# A nanobody against a DUF3574 protein from Kribbella

A proline, set in a helix among charged side chains, was the most distinctive residue of the site on this DUF3574 domain-containing protein from Kribbella. Its ring offered a nonpolar surface, and its backbone carbonyl a hydrogen-bond acceptor. All structures and binding outcomes here were computational predictions, not measurements, and none has been tested experimentally.

Target sequence: MKQLGKIGATAALMMTAVAAPAAVALQQDDGPKLAGETWVRTELFFGTDRPGPDVTEYQFSRFVNDTVTPRFPDGLTVLSGNGQWKSDGKIVRERSKLVIILYPADGAAGSGKKIEEIRSAYEKQFQQESVLRTDSTEQVSF

Starting nanobody (VHH), numbered sequentially rather than by an antibody scheme: EVQLVESGGGVVQPGGSLRLSCVASRIIVRLNSMAWYRQTPGNQRDWLATIDSDGEKYYADSVKGRFTVSRDNAKNTVYLQMNSLRPEDTALYYCRDLTDGYWGQGTLVTVSS

The predicted pose of the binder on its target:
């Protein structure tokens, strides 16, 4: 069975196996409301380690411009970081990229499809086992 | 193997119009997000327009109002209508299947003053 070295034991077993409990939206009845409109914030964590040479800054920049921007041209944020995880008893480290994308909650299904396409494209193009995705809801003002 | 074949490039005067076509094989254009890019010599490829699988259209600021992306599902073809062309629009134009990552070969547009 293939290991996810970069995100190793992501506990993907637990997170992917937790299917089906209905999402419960908490509704606040009292107190101050947050300003803005409800949007989804998606964070994508891209590893750069792979067989052969690592993904370069230029290669990642090209990926964003060619593959992410055309799907989310209204805006995105790229941050650079250092990822670390435990694999086979050792701490493994690599440069990482975090891409933050905000999109309206009422279009989340269509935008979610585009997010999955971005994950798949990166995995295929750069021989990555997975791209970690996290989603949250935000109140957004411009 | 997926093939994307662009056509419709050529030489045109400033202010003129051209319509580019991208005929796809072994993918279904209606089901995919499709995009247009251009590249000038010595520069990185630039995104211009997207038509996504839901039919929504997006444009880079540099071409908004002048270029229109569309598709004809019966012909499995994506179009880029280019109006009010300027000399800086001179480039090699590429079609791309965003969903699967395939690129076309490019078609040259020259806007000569």
């Amino acid at each position: 069975m293939k290991q996810l070295g970069k995100i190793g034991a992501t506990a993907a077993l637990m997170m992917t196996a937790v299917a089906a409990p209905a999402a419960v939206a908490l509704q606040q009845d009292d107190g101050p409301k947050l300003a803005g409109e409800t949007w989804v914030r998606t964070e994508l964590f891209f590893g750069t380690d792979r067989p052969g040479p690592d993904v370069t800054e230029y290669q990642f920049s090209r990926f964003v411009n060619d593959t992410v921007t055309p799907r989310f041209p209204d805006g995105l944020t790229v941050l650079s970081g250092n990822g670390q995880w435990k694999s086979d008893g050792k701490i493994v480290r690599e440069r990482s990229k975090l891409v933050i994308i905000l999109y309206p909650a009422d279009g989340a299904a269509g935008s979610g499809k585009k997010i999955e396409e971005i994950r798949s494209a990166y995995e295929k193009q750069f021989q990555q086992e997975s791209v970690l995705r996290t989603d949250s809801t935000e109140q957004v003002s411009f | 193997e997926v093939q994307l074949v662009e056509s419709g490039g050529g030489v045109v005067q400033p202010g003129g119009s051209l319509r580019l076509s991208c005929v796809a094989s072994r993918i279904i254009v209606r089901l995919n997000s499709m995009a247009w890019y251009r590249q000038t010599p010595g520069n990185q490829r630039d995104w211009l327009a997207t038509i996504d699988s839901d039919g929504e259209k997006y444009y880079a600021d540099s071409v908004k109002g002048r270029f229109t992306v569309s598709r004809d599902n019966a012909k499995n073809t994506v179009y880029l209508q280019m109006n009010s062309l300027r000399p800086e629009d001179t480039a090699l134009y590429y079609c791309r299947d965003l969903t699967d990552g395939y690129w076309g070969q490019g078609t040259l547009v020259t806007v000569s003053s």

That proline, target P70, lay against the nanobody's Y37, W47 and L98, and its backbone accepted a hydrogen bond from binder T50. Nearby, binder R45 formed a salt bridge with target D66, against which binder W103 also rested. Each trial mutated the current lead, initially this starting nanobody, and was compared with it.

## Trial 1: S33R+R96K+T99D

S33R+R96K+T99D ranked far lower than the starting design. Binder S33 in CDR1 had grazed target E117. In CDR3, T99 had rested against E117, while R96 hydrogen-bonded to target T67 and the backbone of D66. The variant could not be placed reliably on the target, so its contacts were unknown and no single mutation could be blamed.

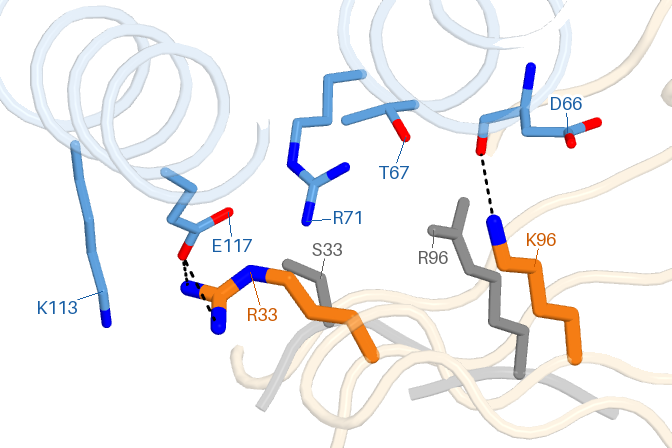
R96K and S33R near target D66, T67 and E117, with old side chains gray, new ones orange and target residues blue. Throughout, dashed lines are the polar contacts of just the one model drawn; only those that persist from model to model count as bonds in the text.

## Trial 2: T99D

T99D alone was predicted to impair binding severely. It replaced the neutral threonine against target E117 with a carboxylate, and no dependable model of the complex emerged. Repulsion between the acids was a plausible cause.

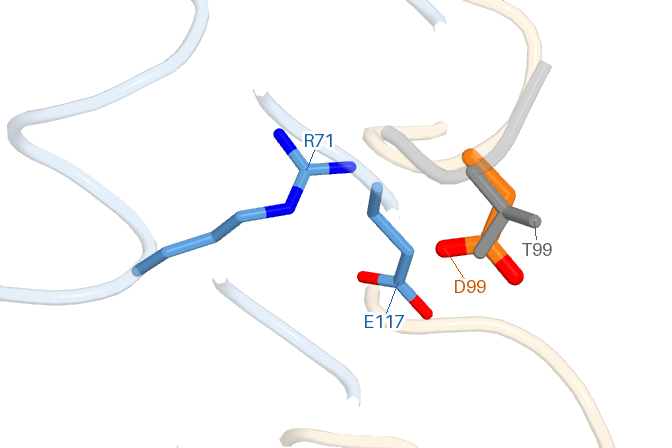
T99D beside target R71 and E117.

## Trial 3: L31P+R96I+L98P

L31P+R96I+L98P was far inferior by the score, and its binding mode was uncertain. L31 in CDR1 had made no lasting contact, but L98 in CDR3 had nestled against target P70 and R71, with a backbone hydrogen bond to R71. Proline could have distorted either loop, and isoleucine could not reproduce the side-chain hydrogen bonding of binder R96.

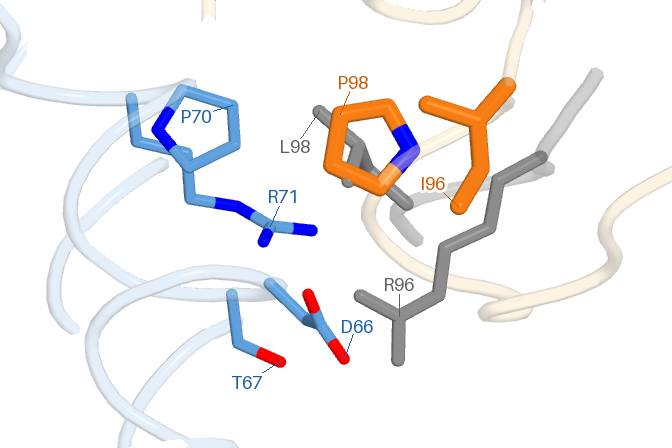
L98P and R96I near target D66, T67, P70 and R71.

## Trial 4: Y58N

Y58N was predicted to bind much worse. This CDR2 tyrosine had lain against P73, in a target loop, and hydrogen-bonded to target K114. With the shorter asparagine, the nanobody found no convincing position, suggesting that the starting interface relied on the ring's surface or reach.

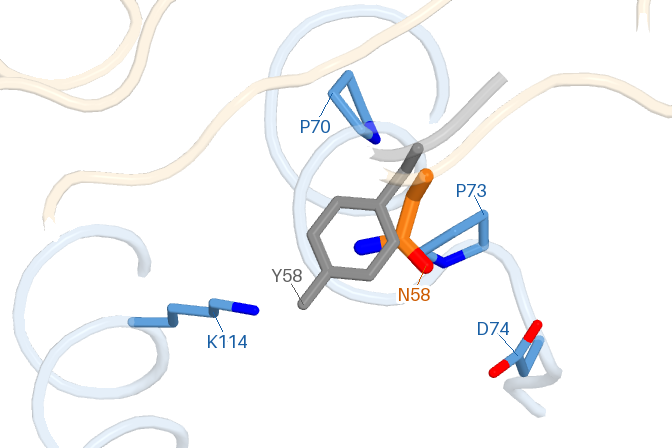
Y58N near target P70, P73 and K114.

## Trial 5: G101S

G101S ranked far below the current lead and left the complex poorly defined. The CDR3 glycine had no consistent contact with the target, so the contacts did not explain the loss.

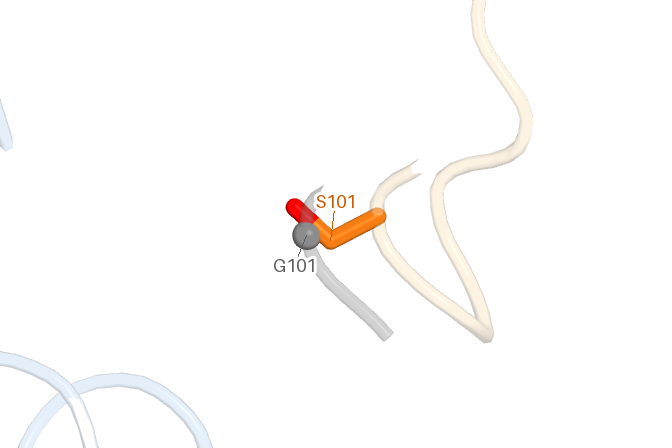
G101S, with no target residue close enough to be drawn.

## Trial 6: K57T

K57T was predicted to be harmful, though less so than the preceding mutations. Binder K57 in CDR2 had not steadily touched the target, yet the variant lacked a reliable placement. Again the contacts offered no reason.

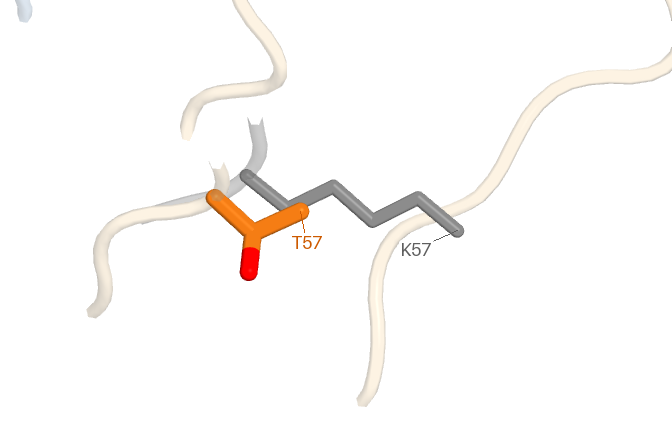
K57T, with no target residue near enough to show.

## Trial 7: T99H

T99H was predicted to impair binding greatly, and gave no trustworthy arrangement of the complex. Histidine put a larger, mostly neutral ring where threonine had met target E117. Taken with T99D, this suggested that shape mattered here as well as charge.

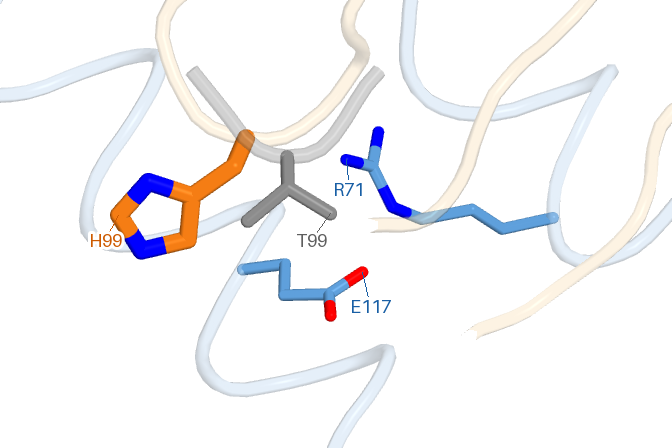
T99H beside target R71 and E117.

## Trial 8: L31Y+S33T+T99V

L31Y+S33T+T99V was predicted to improve binding and became the current lead. Binder T33 hydrogen-bonded to target E117, which serine had only brushed. V99 kept threonine's branched shape without its hydroxyl and lightly touched target R71 and E117, while Y31, like the leucine before it, made no lasting contact.

Elsewhere, binder D100 gained a salt bridge with target K124, and binder Q44 lost its packing against the target's Y58. The new polar contacts may have helped, but the gain could not be assigned to any one mutation.

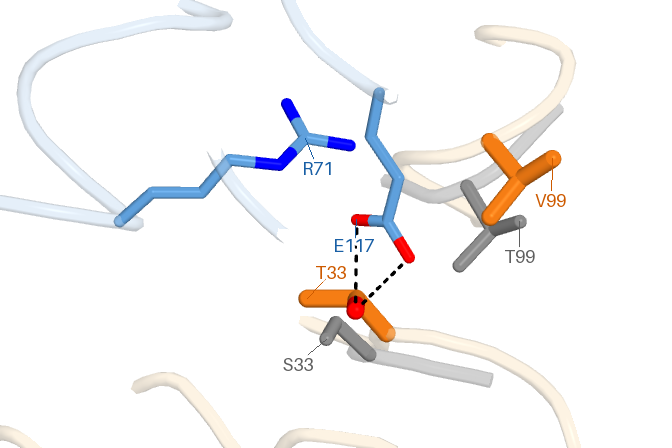
T99V and S33T beside target R71 and E117.

## Trial 9: T33A+Y58N+V99D

T33A+Y58N+V99D ranked far lower than the new lead, with no reliable binding geometry. Alanine lacked the hydroxyl that had bonded to target E117, and aspartate brought a like charge near that glutamate. Asparagine removed the binder ring that had reached target P73 and K114. Any of these could have contributed.

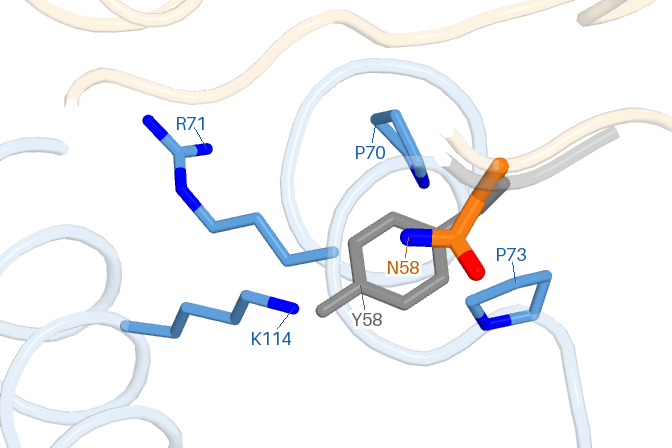
Y58N near target P70, R71, P73 and K114.

## Trial 10: D52N+L98I+V99L

Although chemically conservative, D52N+L98I+V99L was predicted to be very harmful, and the complex was unresolved. Binder D52 in CDR2 had only skimmed target K114. The CDR3 mutations moved the branch points of side chains facing target P70, R71 and E117, which may have spoiled a close fit.

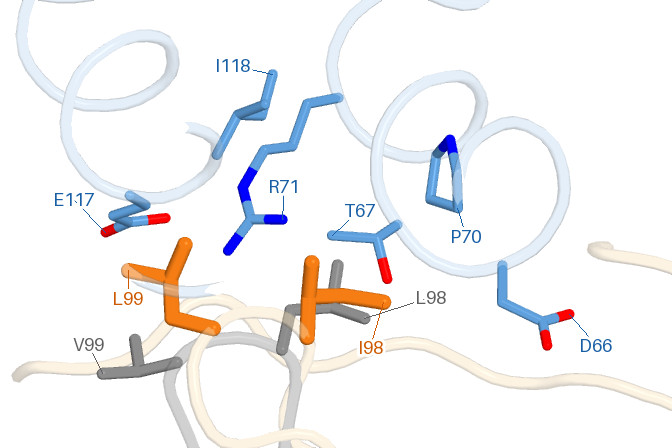
L98I and V99L laid onto the earlier design's pose, near target P70, R71 and E117.

## Trial 11: D52V+D54N+R96K

D52V+D54N+R96K was predicted to bind far worse and yielded no credible placement. CDR2 lost the acid near target K114 and the charge of D54, which had formed a salt bridge with target K113. Lysine preserved the charge of binder R96, but not the broad guanidinium group suited to bridging target D66 and T67. These effects could not be separated.

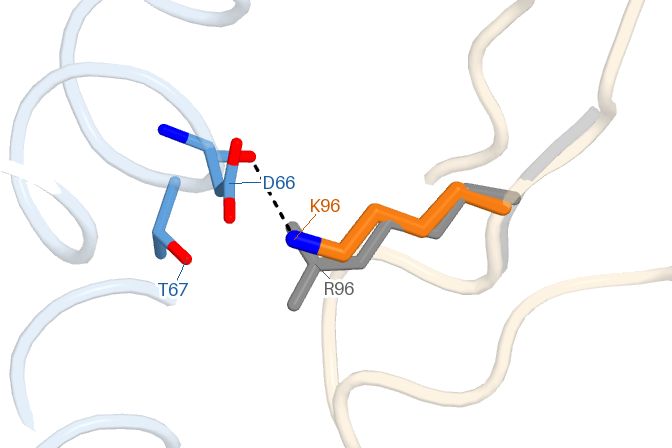
R96K near target D66 and T67.

## Trial 12: V99D

By the score, V99D was greatly inferior, and its position on the target was uncertain. Valine had made only slight contact with target R71 and E117. Aspartate had now been unfavorable on its own in two backgrounds, consistent with repulsion from E117 outweighing any attraction to R71.

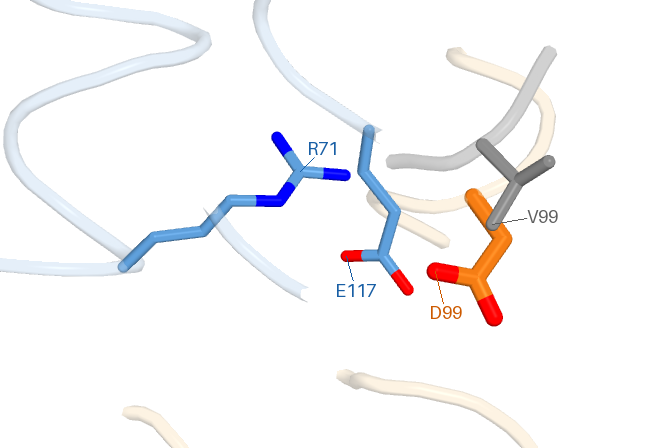
V99D beside target R71 and E117.

## Trial 13: T33S+Y58N+V99R

T33S+Y58N+V99R ranked far lower, without a well-defined complex. It trimmed the binder's hydrogen-bond partner for target E117 and removed the ring against target P73. Arginine at binder position 99 might have paired with E117, but it was also bulky and carried the same charge as nearby target R71.

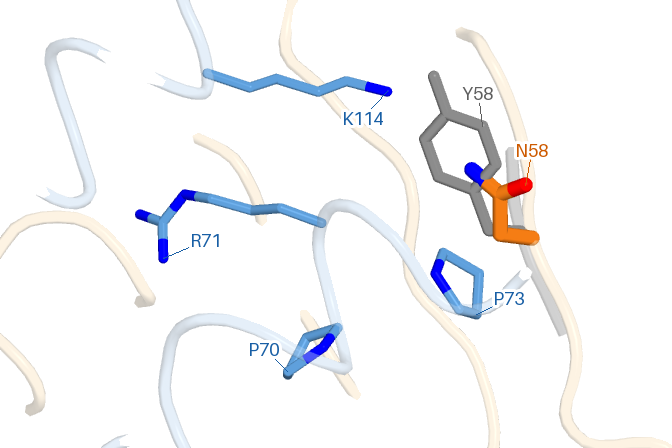
Y58N near target P70, R71, P73 and K114.

## Trial 14: D52F

D52F was predicted to improve binding greatly and was carried forward as the current lead. Where aspartate had hardly reached target K114, phenylalanine lay against both K114 and R71. Binder E56 also gained a salt bridge with K114, and binder Y58 gained contact with R71.

Arginine and lysine have long hydrocarbon stems beneath their charges, and an aromatic face can meet both stem and cation. The ring probably exploited this, while E56 supplied the countercharge.

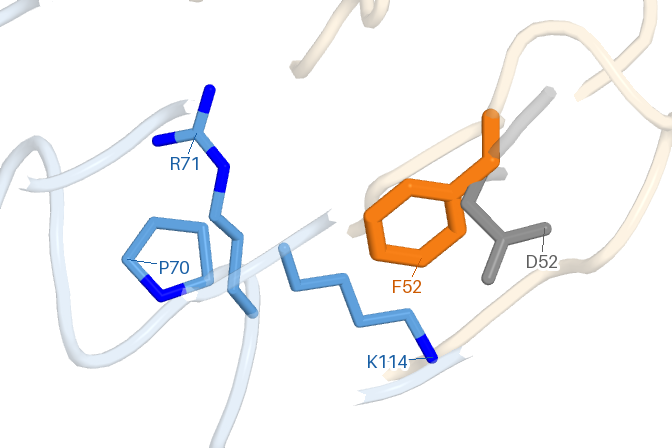
D52F near target P70, R71 and K114.

## Trial 15: F52L

F52L was predicted to bind much worse than the current lead. With leucine replacing the ring against target R71 and K114, the nanobody no longer had a reliable placement. Hydrophobicity alone thus seemed insufficient, pointing to phenylalanine's size, flatness or aromatic character.

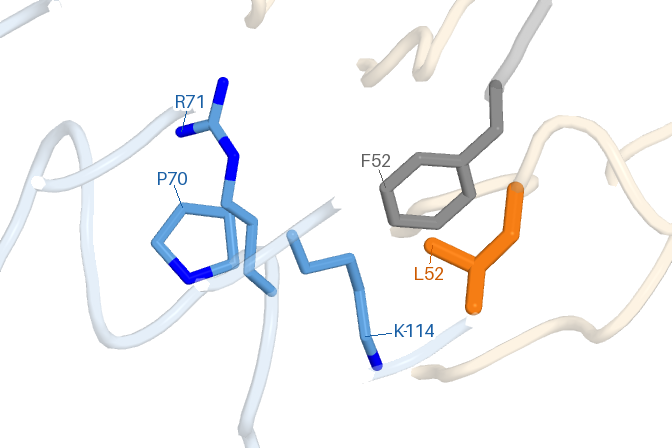
F52L near target P70, R71 and K114.

## Trial 16: T33P

T33P was predicted to be strongly harmful and left the binding mode in doubt. Proline removed the hydroxyl that had bonded to target E117 and constrained the CDR1 backbone. Since serine had served here with little contact, backbone distortion may have mattered more than the lost bond.

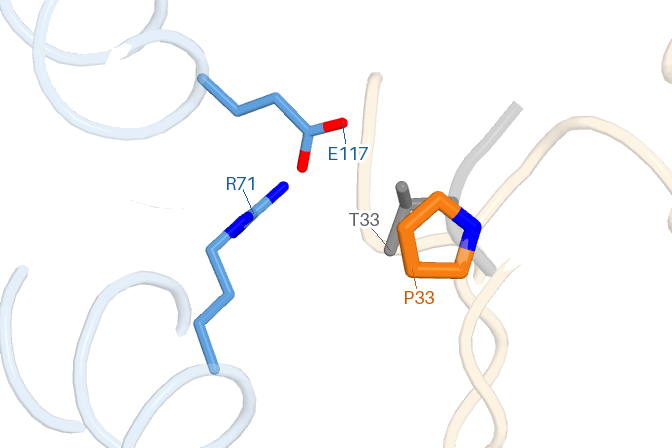
T33P beside target R71 and E117.

## Trial 17: T33S+Y58N+G101S

T33S+Y58N+G101S was predicted to be harmless, ranking about level with the current lead, which was retained. Binder S33 merely brushed target E117, and S101 grazed target Q125. Binder N58 gave up tyrosine's contacts with target K114, but still lay against P73 and now hydrogen-bonded to the backbone of P70 and R71. Binder Y37 lost its packing on P70.

Y58N and G101S had each been very unfavorable in the starting design. The improved background, perhaps through F52, may have held the nanobody in place well enough for asparagine to find other partners.

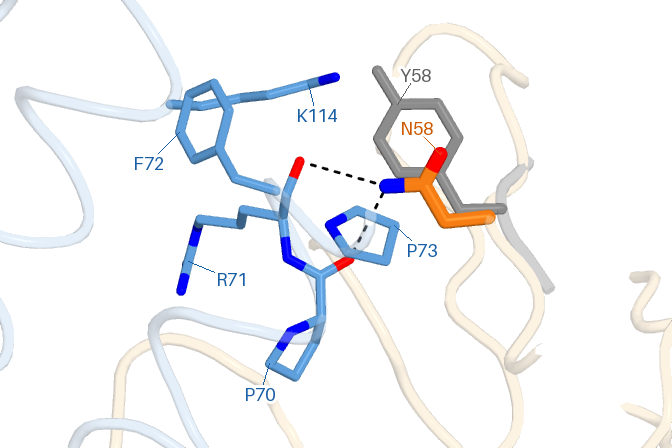
Y58N near target P70, R71, P73 and K114.

## The resulting design

The best design was that of trial 14, carrying L31Y+S33T+D52F+T99V. It ranked far higher than the start, and its interface was modeled with confidence.

Final sequence: EVQLVESGGGVVQPGGSLRLSCVASRIIVRYNTMAWYRQTPGNQRDWLATIFSDGEKYYADSVKGRFTVSRDNAKNTVYLQMNSLRPEDTALYYCRDLVDGYWGQGTLVTVSS

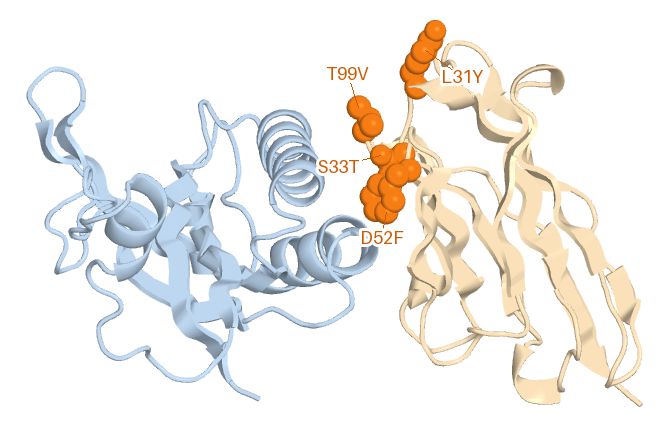
The whole final complex, with the target pale blue, the binder pale orange and side chains that differ from the start as orange spheres.

## What this target wanted from a binder

The predictions favored a nonpolar and aromatic cover over the target's prolines and neighboring basic residues. Binder Y37, W47 and L98 enclosed target P70, W47 and Y58 met P73, and F52 and Y58 lay against R71 and K114. The clearest single gain came from phenylalanine at binder position 52, which leucine could not replace.

Polar partners surrounded this core. Binder Q44 and R45 engaged target R62 and D66, R96 bonded to D66 and T67, and T50 to the backbone of P70. Binder T33 and S53 offered hydroxyls to target E117 and K113, while E56 and D100 paired with K114 and K124. The framework contacts were never mutated, and R96 and L98 changed only in combinations, so their individual importance remained an inference.

Near target E117, the predictions favored a small hydroxyl-bearing residue at binder position 33 and a compact, neutral, branched one at 99. They disfavored proline at 33 and aspartate or histidine at 99. Binder Y58 and G101 appeared replaceable only in the improved background, and K57T carried a cost despite the lysine's lack of steady contact, so a mutation's predicted effect could not be judged from its own contacts alone.